The target was an acylphosphatase from Microbacteriaceae, a small enzyme of a family that hydrolyses acyl phosphates. Its site combined a helical face with neighbouring loops, and the binder was an antibody Fv. All structures and binding effects described here were computed, not measured.

Target sequence: MKRVHIIVTGTVQGVGFRYATKAEAERLGVTGWVRNVGSDRVEAEVQGDDDRVDEMQRWLQHGPPYAAVERINVGDAAIVDGEERFRILRTE

Starting design: VH: QVQLVQSGAEVKKPGSSVKVSCKASGGSFINHTIGWVRQAPGQGLEWVGSVIPVIGTANYARKFQGRVTITADKSSNIAYMELTSLRFEDTAVYYCARDNDNIPPPDDDDNDEDSEVWGQGTTVTVSS VL: QSALTQPPSASGSPGQSVTISCTGTYNDNDPYVFHSWYQQHAGKVPKLMIFEGEKADSGVPDRFSGSKSGNTASLTVSGLQAEDEADYYCSSLSFDEFIEVFGGGTKLTVL

Computed backbone of the complex, before any changes:
């Protein structure tokens, strides 16, 4: 089990990115959250089995069909005990 | 805090066109999707189409394909819906709507904003 | 385009529970399709109440809940109150095609 912190930069807002991220996270059985940051970024934390988190990370490199990801930055994050869902958070 | 204000009521003849505006205030819609929904008198909600302002792509219900154009002016925060070749059955209230950044809402209890913002509606009457 | 079918009416007495169904040809191969429920009081704009089975915001009473089983989404209103008398619409939204469809609506009467 691992947790990662991800920042996705590009044409990633207003194209359904947050909602597609939640749907993919639920399909993979990972937990965490996603939110918009500023005008050109999506920020996420993703937690679950290592191979599931890796798959989620690979998906985030492309996002939904109308998105255009220019850059992705990934770092390690501390495990959150008892996290049971994937949420969309308020824009920062 | 975001509000959508639509243009005023219109009375049109069959065969003419109408263009309804939707202006966002207290926020921007460039990073959101703007949808258009109509409701004929005594009838249900009907999706007309939407626009993705950041890329300029619009999508329309098949029923309106070829008669509707939905656009967004990013600099003025105004979206438009134009419907051509008007028929009596196009008589309806036309609404614009934009998601708020809180759908679904965060788990914190201090969020008072609506999850989705709707304009007040624009009545379009097609009458000879 | 998908079609969503709702009963044209539903009713209940104060304090009872009422469930409104929404049945459609859901595309299980499209992971980006999301379901919503809207409430509309007479003469008012619609309000999003339930998104993907959860309250859309903190202003939605806890007595409103949503669920999905197979090709049917359901809205349940428990502890029915007079102010719940309204029209209710389900919708499905595809975030990969940006296409939305509404059900025909259900008039909920509080007896």
């Amino acid at each position: 089990m691992k947790r990662v912190h991800i920042i996705v930069t590009g044409t990633v807002q207003g194209v359904g990115f947050r909602y597609a991220t939640k749907a993919e996270a639920e399909r993979l059985g990972v937990t965490g959250w996603v939110r918009n940051v500023g005008s050109d970024r999506v920020e996420a934390e993703v937690q679950g089995d290592d191979d599931r988190v890796d798959e989620m990370q690979r998906w985030l490199q492309h996002g939904p069909p109308y998105a255009a990801v220019e850059r992705i930055n990934v770092g390690d994050a501390a495990i959150v005990d008892g996290e049971e869902r994937f949420r969309i958070l308020r824009t920062e | 805090q975001v509000q959508l204000v639509q243009s005023g009521a219109e009375v049109k003849k069959p065969g003419s066109s109408v263009k309804v505006s939707c202006k966002a205030s207290g926020g921007s819609f460039i990073n959101h999707t703007i949808g258009w929904v109509r409701q004929a008198p005594g009838q249900g909600l009907e999706w007309v189409g939407s626009v993705i302002p950041v890329i300029g792509t619009a999508n329309y219900a098949r029923k309106f394909q070829g008669r509707v154009t939905i656009t967004a002016d990013k600099s003025s925060n105004i979206a438009y819906m134009e419907l051509t070749s008007l028929r009596f059955e196009d008589t309806a209230v036309y609404y614009c709507a934009r998601d708020n950044d809180n759908i679904p809402p965060p788990d914190d209890d201090d969020n008072d904003e609506d999850s989705e913002v709707w304009g007040q509606g624009t009545t379009v009457t097609v009458s000879s | 385009q998908s079609a969503l079918t709702q009963p044209p009416s539903a009713s209940g007495s104060p304090g009872q529970s009422v469930t409104i169904s929404c049945t459609g040809t859901y595309n299980d191969n499209d992971p980006y399709v999301f379901h919503s429920w809207y409430q509309q009081h007479a003469g008012k704009v619609p309000k999003l109440m339930i998104f993907e089975g959860e309250k859309a915001d903190s202003g939605v009473p806890d007595r409103f809940s949503g669920s999905k089983s197979g090709n049917t989404a359901s809205l349940t209103v428990s502890g029915l109150q007079a102010e719940d008398e309204a029209d209710y619409y389900c919708s499905s939204l595809s975030f990969d095609e940006f296409i939305e469809v509404f059900g025909g609506g259900t008039k909920l009467t509080v007896l």

Heavy and light chain residues carry the prefixes H: and L:, numbered sequentially along each chain, and target residues carry none. The site took in the Q13–G16 loop, the helix running through R18, Y19 and A23, the P64–Y66 loop and the tail from I88 to T91. Each round mutated the incumbent, the best design so far.

Round 1 combined L:Y32L and L:F95W. The CDR-L1 tyrosine had lain against A20 and A23 and hydrogen-bonded to W59, while the CDR-L3 phenylalanine rested on Y19. The variant was predicted to associate far less readily than the incumbent. It could not be placed reliably, so the lost hydroxyl and the bulkier indole both remained suspects.

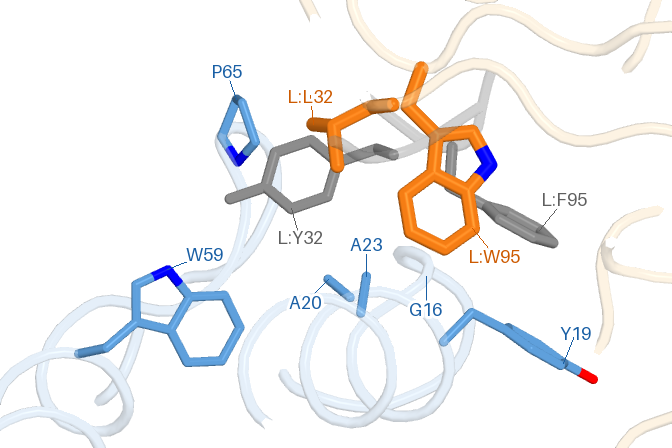
L:Y32L and L:F95W laid onto the earlier pose near Y19, A23 and W59, with old side chains gray, new ones orange and target residues blue. Here and below, any dashes link polar atoms that lie close in one sampled model; the text goes by what most predictions agree on, which may be fewer bonds.

Round 2 introduced H:N102T, L:Y32R and L:F34S. The CDR-H3 asparagine had no lasting contact, L:Y32 lay on the helix, and L:F34 covered Y19 and A23. Together, the mutations appeared to disfavor binding strongly. No dependable pose emerged, perhaps because polar side chains had replaced rings on a largely nonpolar patch.

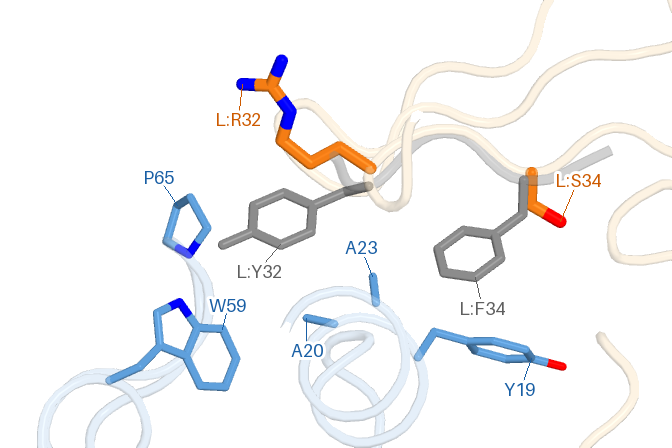
L:Y32R and L:F34S beside Y19, A20, A23 and W59.

Round 3 tested H:P105D, at a CDR-H3 proline that only grazed I88. Predicted affinity went down. The pose was uncertain, and so slight a contact explained little, although proline may have helped to shape the long loop.

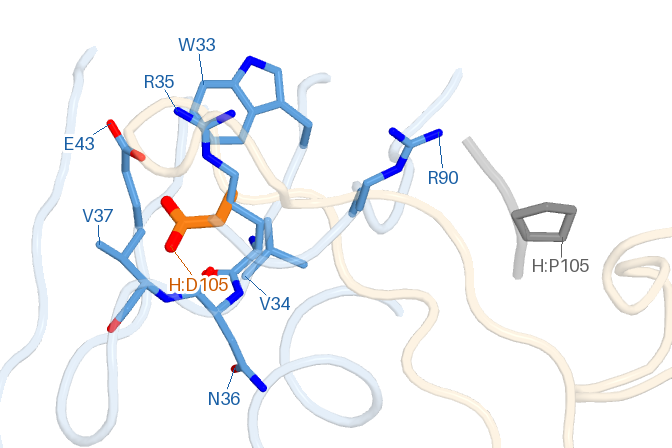
H:P105D laid onto the earlier pose, with R35, N36, E43 and R90.

Round 4 brought H:N31S, H:D99Q and L:E54D. H:N31 in CDR-H1 had hydrogen-bonded to Q13 and the backbones of G14 and S39, H:D99 had no regular partner, and L:E54 in CDR-L2 formed a salt bridge with R85. The prediction placed the variant far below the incumbent. Without a trustworthy pose, the loss could not be traced to any one mutation.

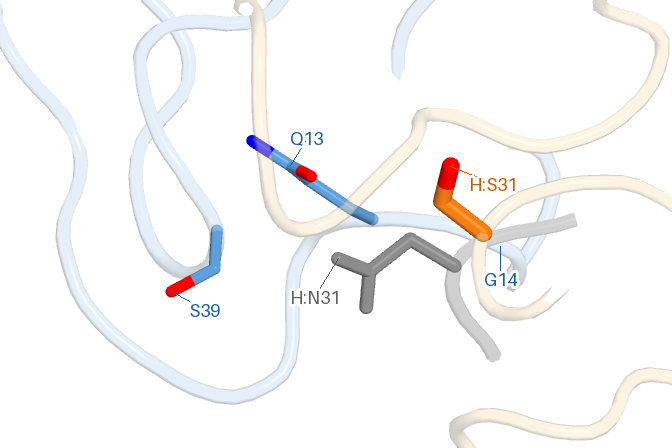
H:N31S laid onto the earlier pose beside Q13, G14 and S39.

Round 5 made H:N100T in CDR-H3, with L:D96T and L:E97T in CDR-L3. Of the old residues, only L:D96 had a steady contact, against P65. This variant was predicted to associate far more readily, and it became the incumbent. H:T100 brushed Y19, the light chain threonines lay lightly against the P65–Y66 loop, and L:F95 gained packing on G16. Removing negative charge beside that uncharged loop may have helped, but no mutation was isolated.

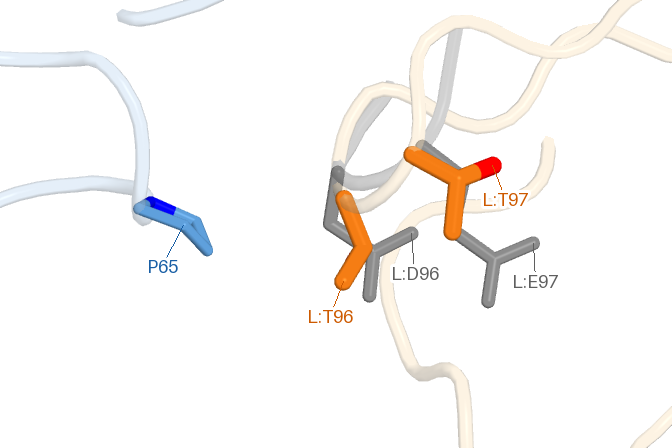
L:D96T and L:E97T near P65.

Round 6 combined H:N102D, H:D110M and L:F98I. H:N102 had skimmed R18 and Y19, H:D110 had skimmed R90, and L:F98 in CDR-L3 packed against V15 and Y66. The set appeared to disfavor binding. H:D102 formed a salt bridge with R18, but H:M110 found no partner and L:I98 kept only Y66. The new ion pair apparently did not offset the accompanying costs.

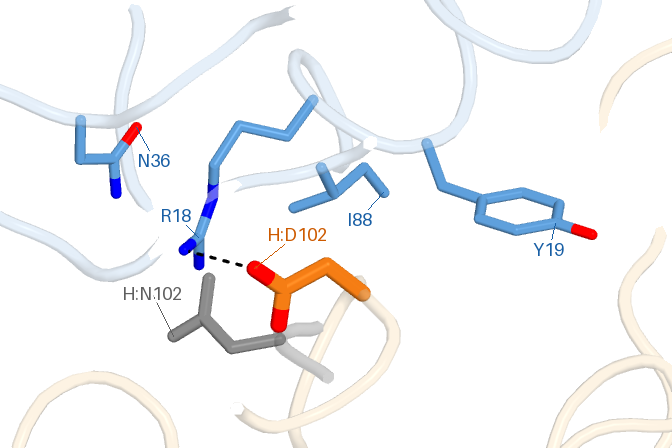
H:N102D with R18, Y19, N36 and I88.

Round 7 paired H:N31G with H:V54D, replacing the asparagine bonded to Q13, G14 and S39 and a CDR-H2 valine resting on T11. Predicted affinity held about steady, and the incumbent stayed. Glycine preserved the backbone bond to G14, while the aspartate only grazed T11 and Q13. New contacts, including H:T33 to the G14 backbone and H:I55 to T11, may have compensated.

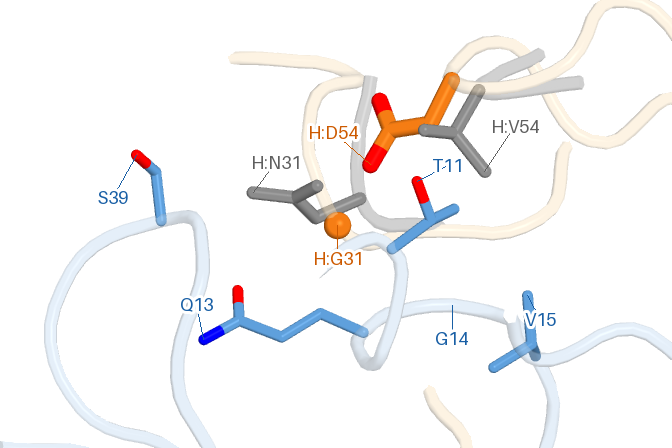
H:N31G and H:V54D near T11, Q13, G14 and S39.

Round 8 tried H:H32Y, where the CDR-H1 histidine made glancing contact with G14. The calculation put it below the incumbent. Tyrosine touched G14 just as lightly and L:T96 gained packing on P65, so the contacts left the decline unexplained.

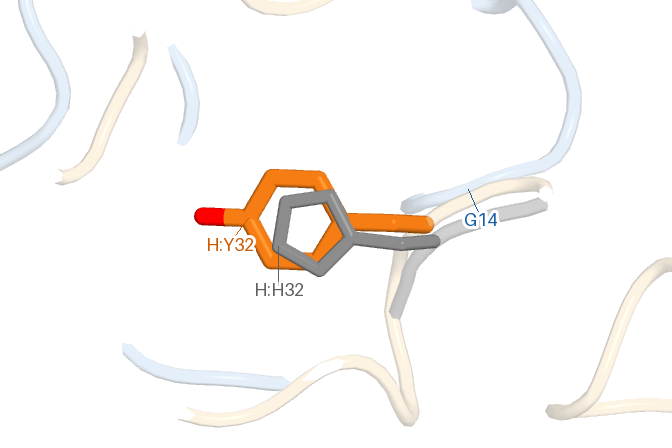
H:H32Y beside G14.

Round 9 joined L:F34V, at the ring on Y19, with L:E54N, at the glutamate paired with R85. The variant was predicted to associate more readily and became the incumbent. Valine still packed on Y19, although the R85 bridge and the contact of L:F51 with Y19 disappeared. H:D101 now packed on G16 and bonded to the F17 backbone, and H:E113 reached T91. The pair may have let CDR-H3 seat more closely.

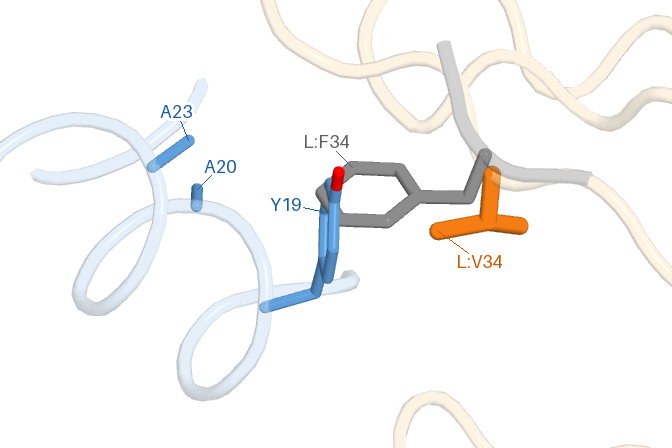
L:F34V with Y19, A20 and A23.

Round 10 tested L:F98I by itself, replacing the ring against V15 and Y66. Taken on its own, the mutation appeared to disfavor binding strongly. Isoleucine held no steady contact, and CDR-L1 lost its links from L:Y32 to E24 and from the L:V33 backbone to Y19. A broad aromatic face probably spanned the target loops as a shorter, branched side chain could not.

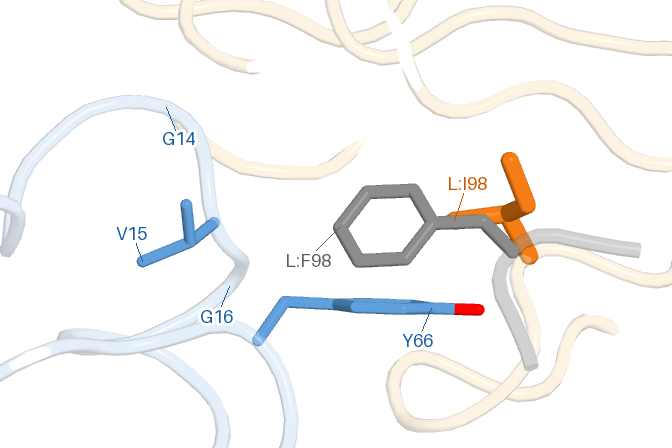
L:F98I near V15, G16 and Y66.

Round 11 made L:Y32D. The tyrosine had been packing on A20, A23, E24 and W59, with hydrogen bonds to the last two. Computed affinity went down sharply. Aspartate made no stable contact, the pose shifted, and H:D101 lost its hold on G16 and F17. The patch seemed to need a ring with a polar tip, which leucine and arginine had also lacked, and E24 may have repelled the new charge.

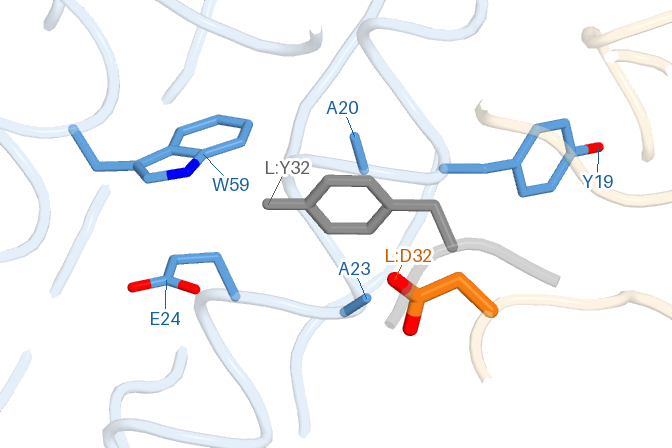
L:Y32D beside A20, A23, E24 and W59.

Round 12 introduced H:P104N, at a CDR-H3 proline lightly touching I88, L89 and R90. The model placed it below the incumbent. Asparagine bonded to the I88 backbone, but packing of H:E113 on T91 and of L:Y32 on E24 was lost. Proline's rigidity may have been worth more than the added bond.

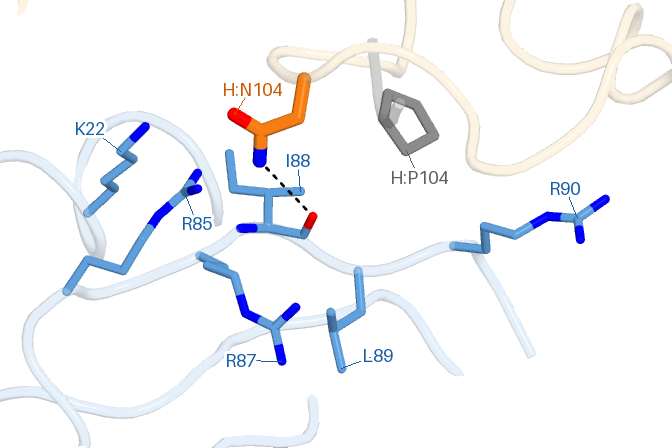
H:P104N with I88, L89 and R90.

Round 13 combined H:N31R, L:T96S and L:F98L. The old residues had respectively engaged Q13, G14 and S39, brushed P65 and Y66, and packed on V15 and Y66. The variant was predicted to associate far less readily. Arginine reached Q13 and S39 without the backbone bonds, serine changed little, and leucine lost V15. CDR-H3 contacts with T91 also fell away. The result fitted a need for the ring at L:98, though the other mutations may have contributed.

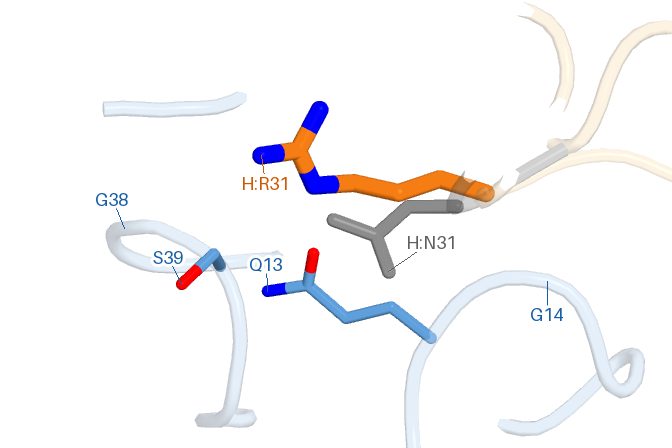
H:N31R near Q13, G14 and S39.

Round 14 tested H:N102G, where the asparagine now packed against R18 and I88. On its own, the mutation appeared to favor binding, and it was carried forward. Glycine hydrogen-bonded to R18 through its backbone, while L:Y32 lost packing on E24. Dropping the side chain probably gave the main chain room and flexibility to approach the arginine.

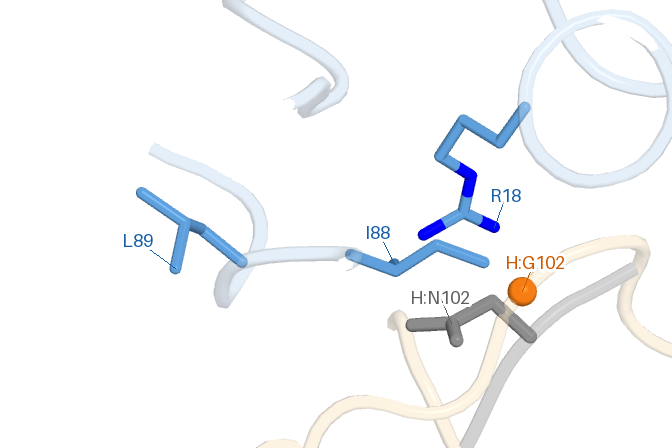
H:N102G with R18, I88 and L89.

Round 15 made H:E113Y, at the CDR-H3 glutamate resting on T91. Modelled affinity went down. Tyrosine kept that contact and H:I103 gained packing on R18 and I88, but hydrogen bonds from H:T100 to R18 and from H:N31 to S39 vanished. The ring may have disturbed a polar network that extra packing could not replace.

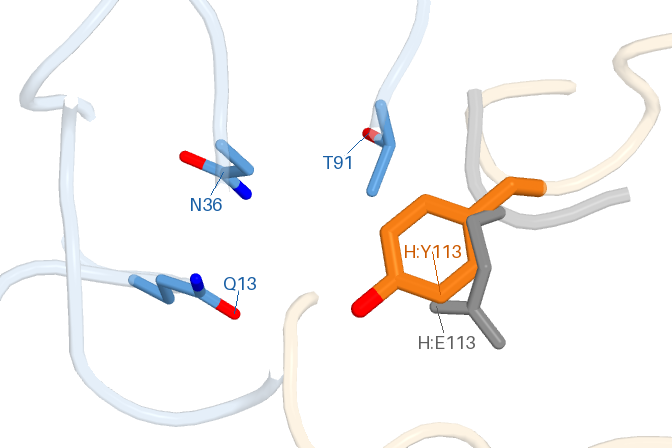
H:E113Y near Q13, N36 and T91.

Round 16 paired H:D114H with L:P31L. The CDR-H3 aspartate had formed a salt bridge with R18 and hydrogen bonds with T91, whereas the CDR-L1 proline merely grazed A23. The prediction ranked the pair below the incumbent. The pose moved, histidine engaged Y19 instead, and leucine had no steady contact. H:D99 took up a bridge to R18, but H:D101 lost G16. Removing the acid that linked R18 to the tail was a plausible, though unisolated, cause.

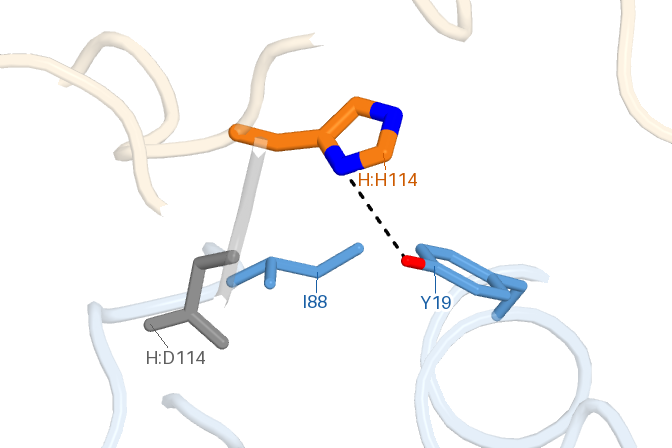
H:D114H and the old binder laid onto the new pose, with Y19 and I88.

Round 17 brought H:T100P, H:I103V and L:V33Q. H:T100 had hydrogen-bonded to R18, H:I103 had brushed I88, and the L:V33 backbone had bonded to Y19. The variant was predicted to associate far less readily. Valine packed on I88, but proline lost R18, glutamine only grazed Y19, and H:D101 lost its bonds to the F17 and Y19 backbones. Proline may have distorted this closely fitted stretch, though it was not tested alone.

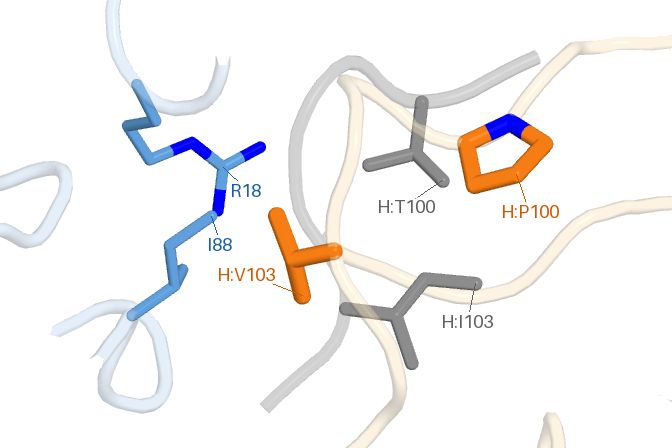
H:I103V and H:T100P with R18 and I88.

The best design was therefore that of round 14, carrying H:N100T, H:N102G, L:F34V, L:E54N, L:D96T and L:E97T. It was predicted to bind far better than the start, with a confidently modelled interface.

Final design: VH: QVQLVQSGAEVKKPGSSVKVSCKASGGSFINHTIGWVRQAPGQGLEWVGSVIPVIGTANYARKFQGRVTITADKSSNIAYMELTSLRFEDTAVYYCARDTDGIPPPDDDDNDEDSEVWGQGTTVTVSS VL: QSALTQPPSASGSPGQSVTISCTGTYNDNDPYVVHSWYQQHAGKVPKLMIFEGNKADSGVPDRFSGSKSGNTASLTVSGLQAEDEADYYCSSLSFTTFIEVFGGGTKLTVL

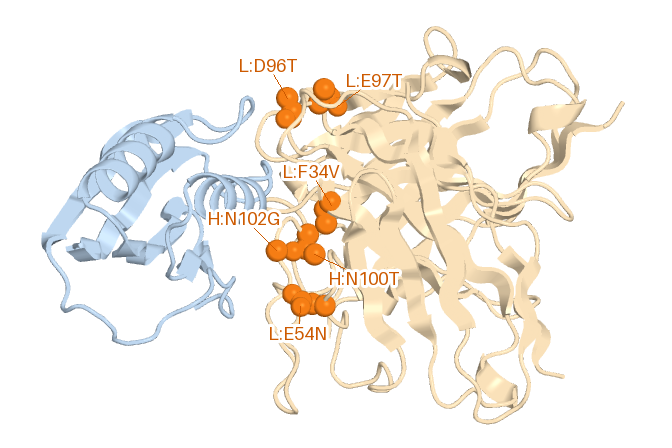
The whole final complex, with the target pale blue, the binder pale orange and side chains that differ from the start as orange spheres.

The predictions favored aromatic anchors on the light chain: tyrosine at L:32, lying on A20 and A23 and bonding to E24 and W59, and phenylalanine at L:98, spanning V15 and Y66. Y19 was flanked by L:F95 and a valine that sufficed at L:34, and neutral threonines at L:96 and L:97 belonged to the largest gain.

Around R18, the favored CDR-H3 was compact and polar, with threonine at H:100, glycine at H:102 and aspartates at H:101 and H:114 pairing with the arginine. Proline at H:104 and H:105 and glutamate at H:113 were better kept near the tail, as was histidine at H:32 near G14. By contrast, the R85 salt bridge and the side chains of H:N31 and H:V54 could be given up in the combinations tried. The predictions argued against replacing the aromatic anchors with aliphatic or charged residues, and against adding a local contact at the expense of the network around G16, R18 and T91.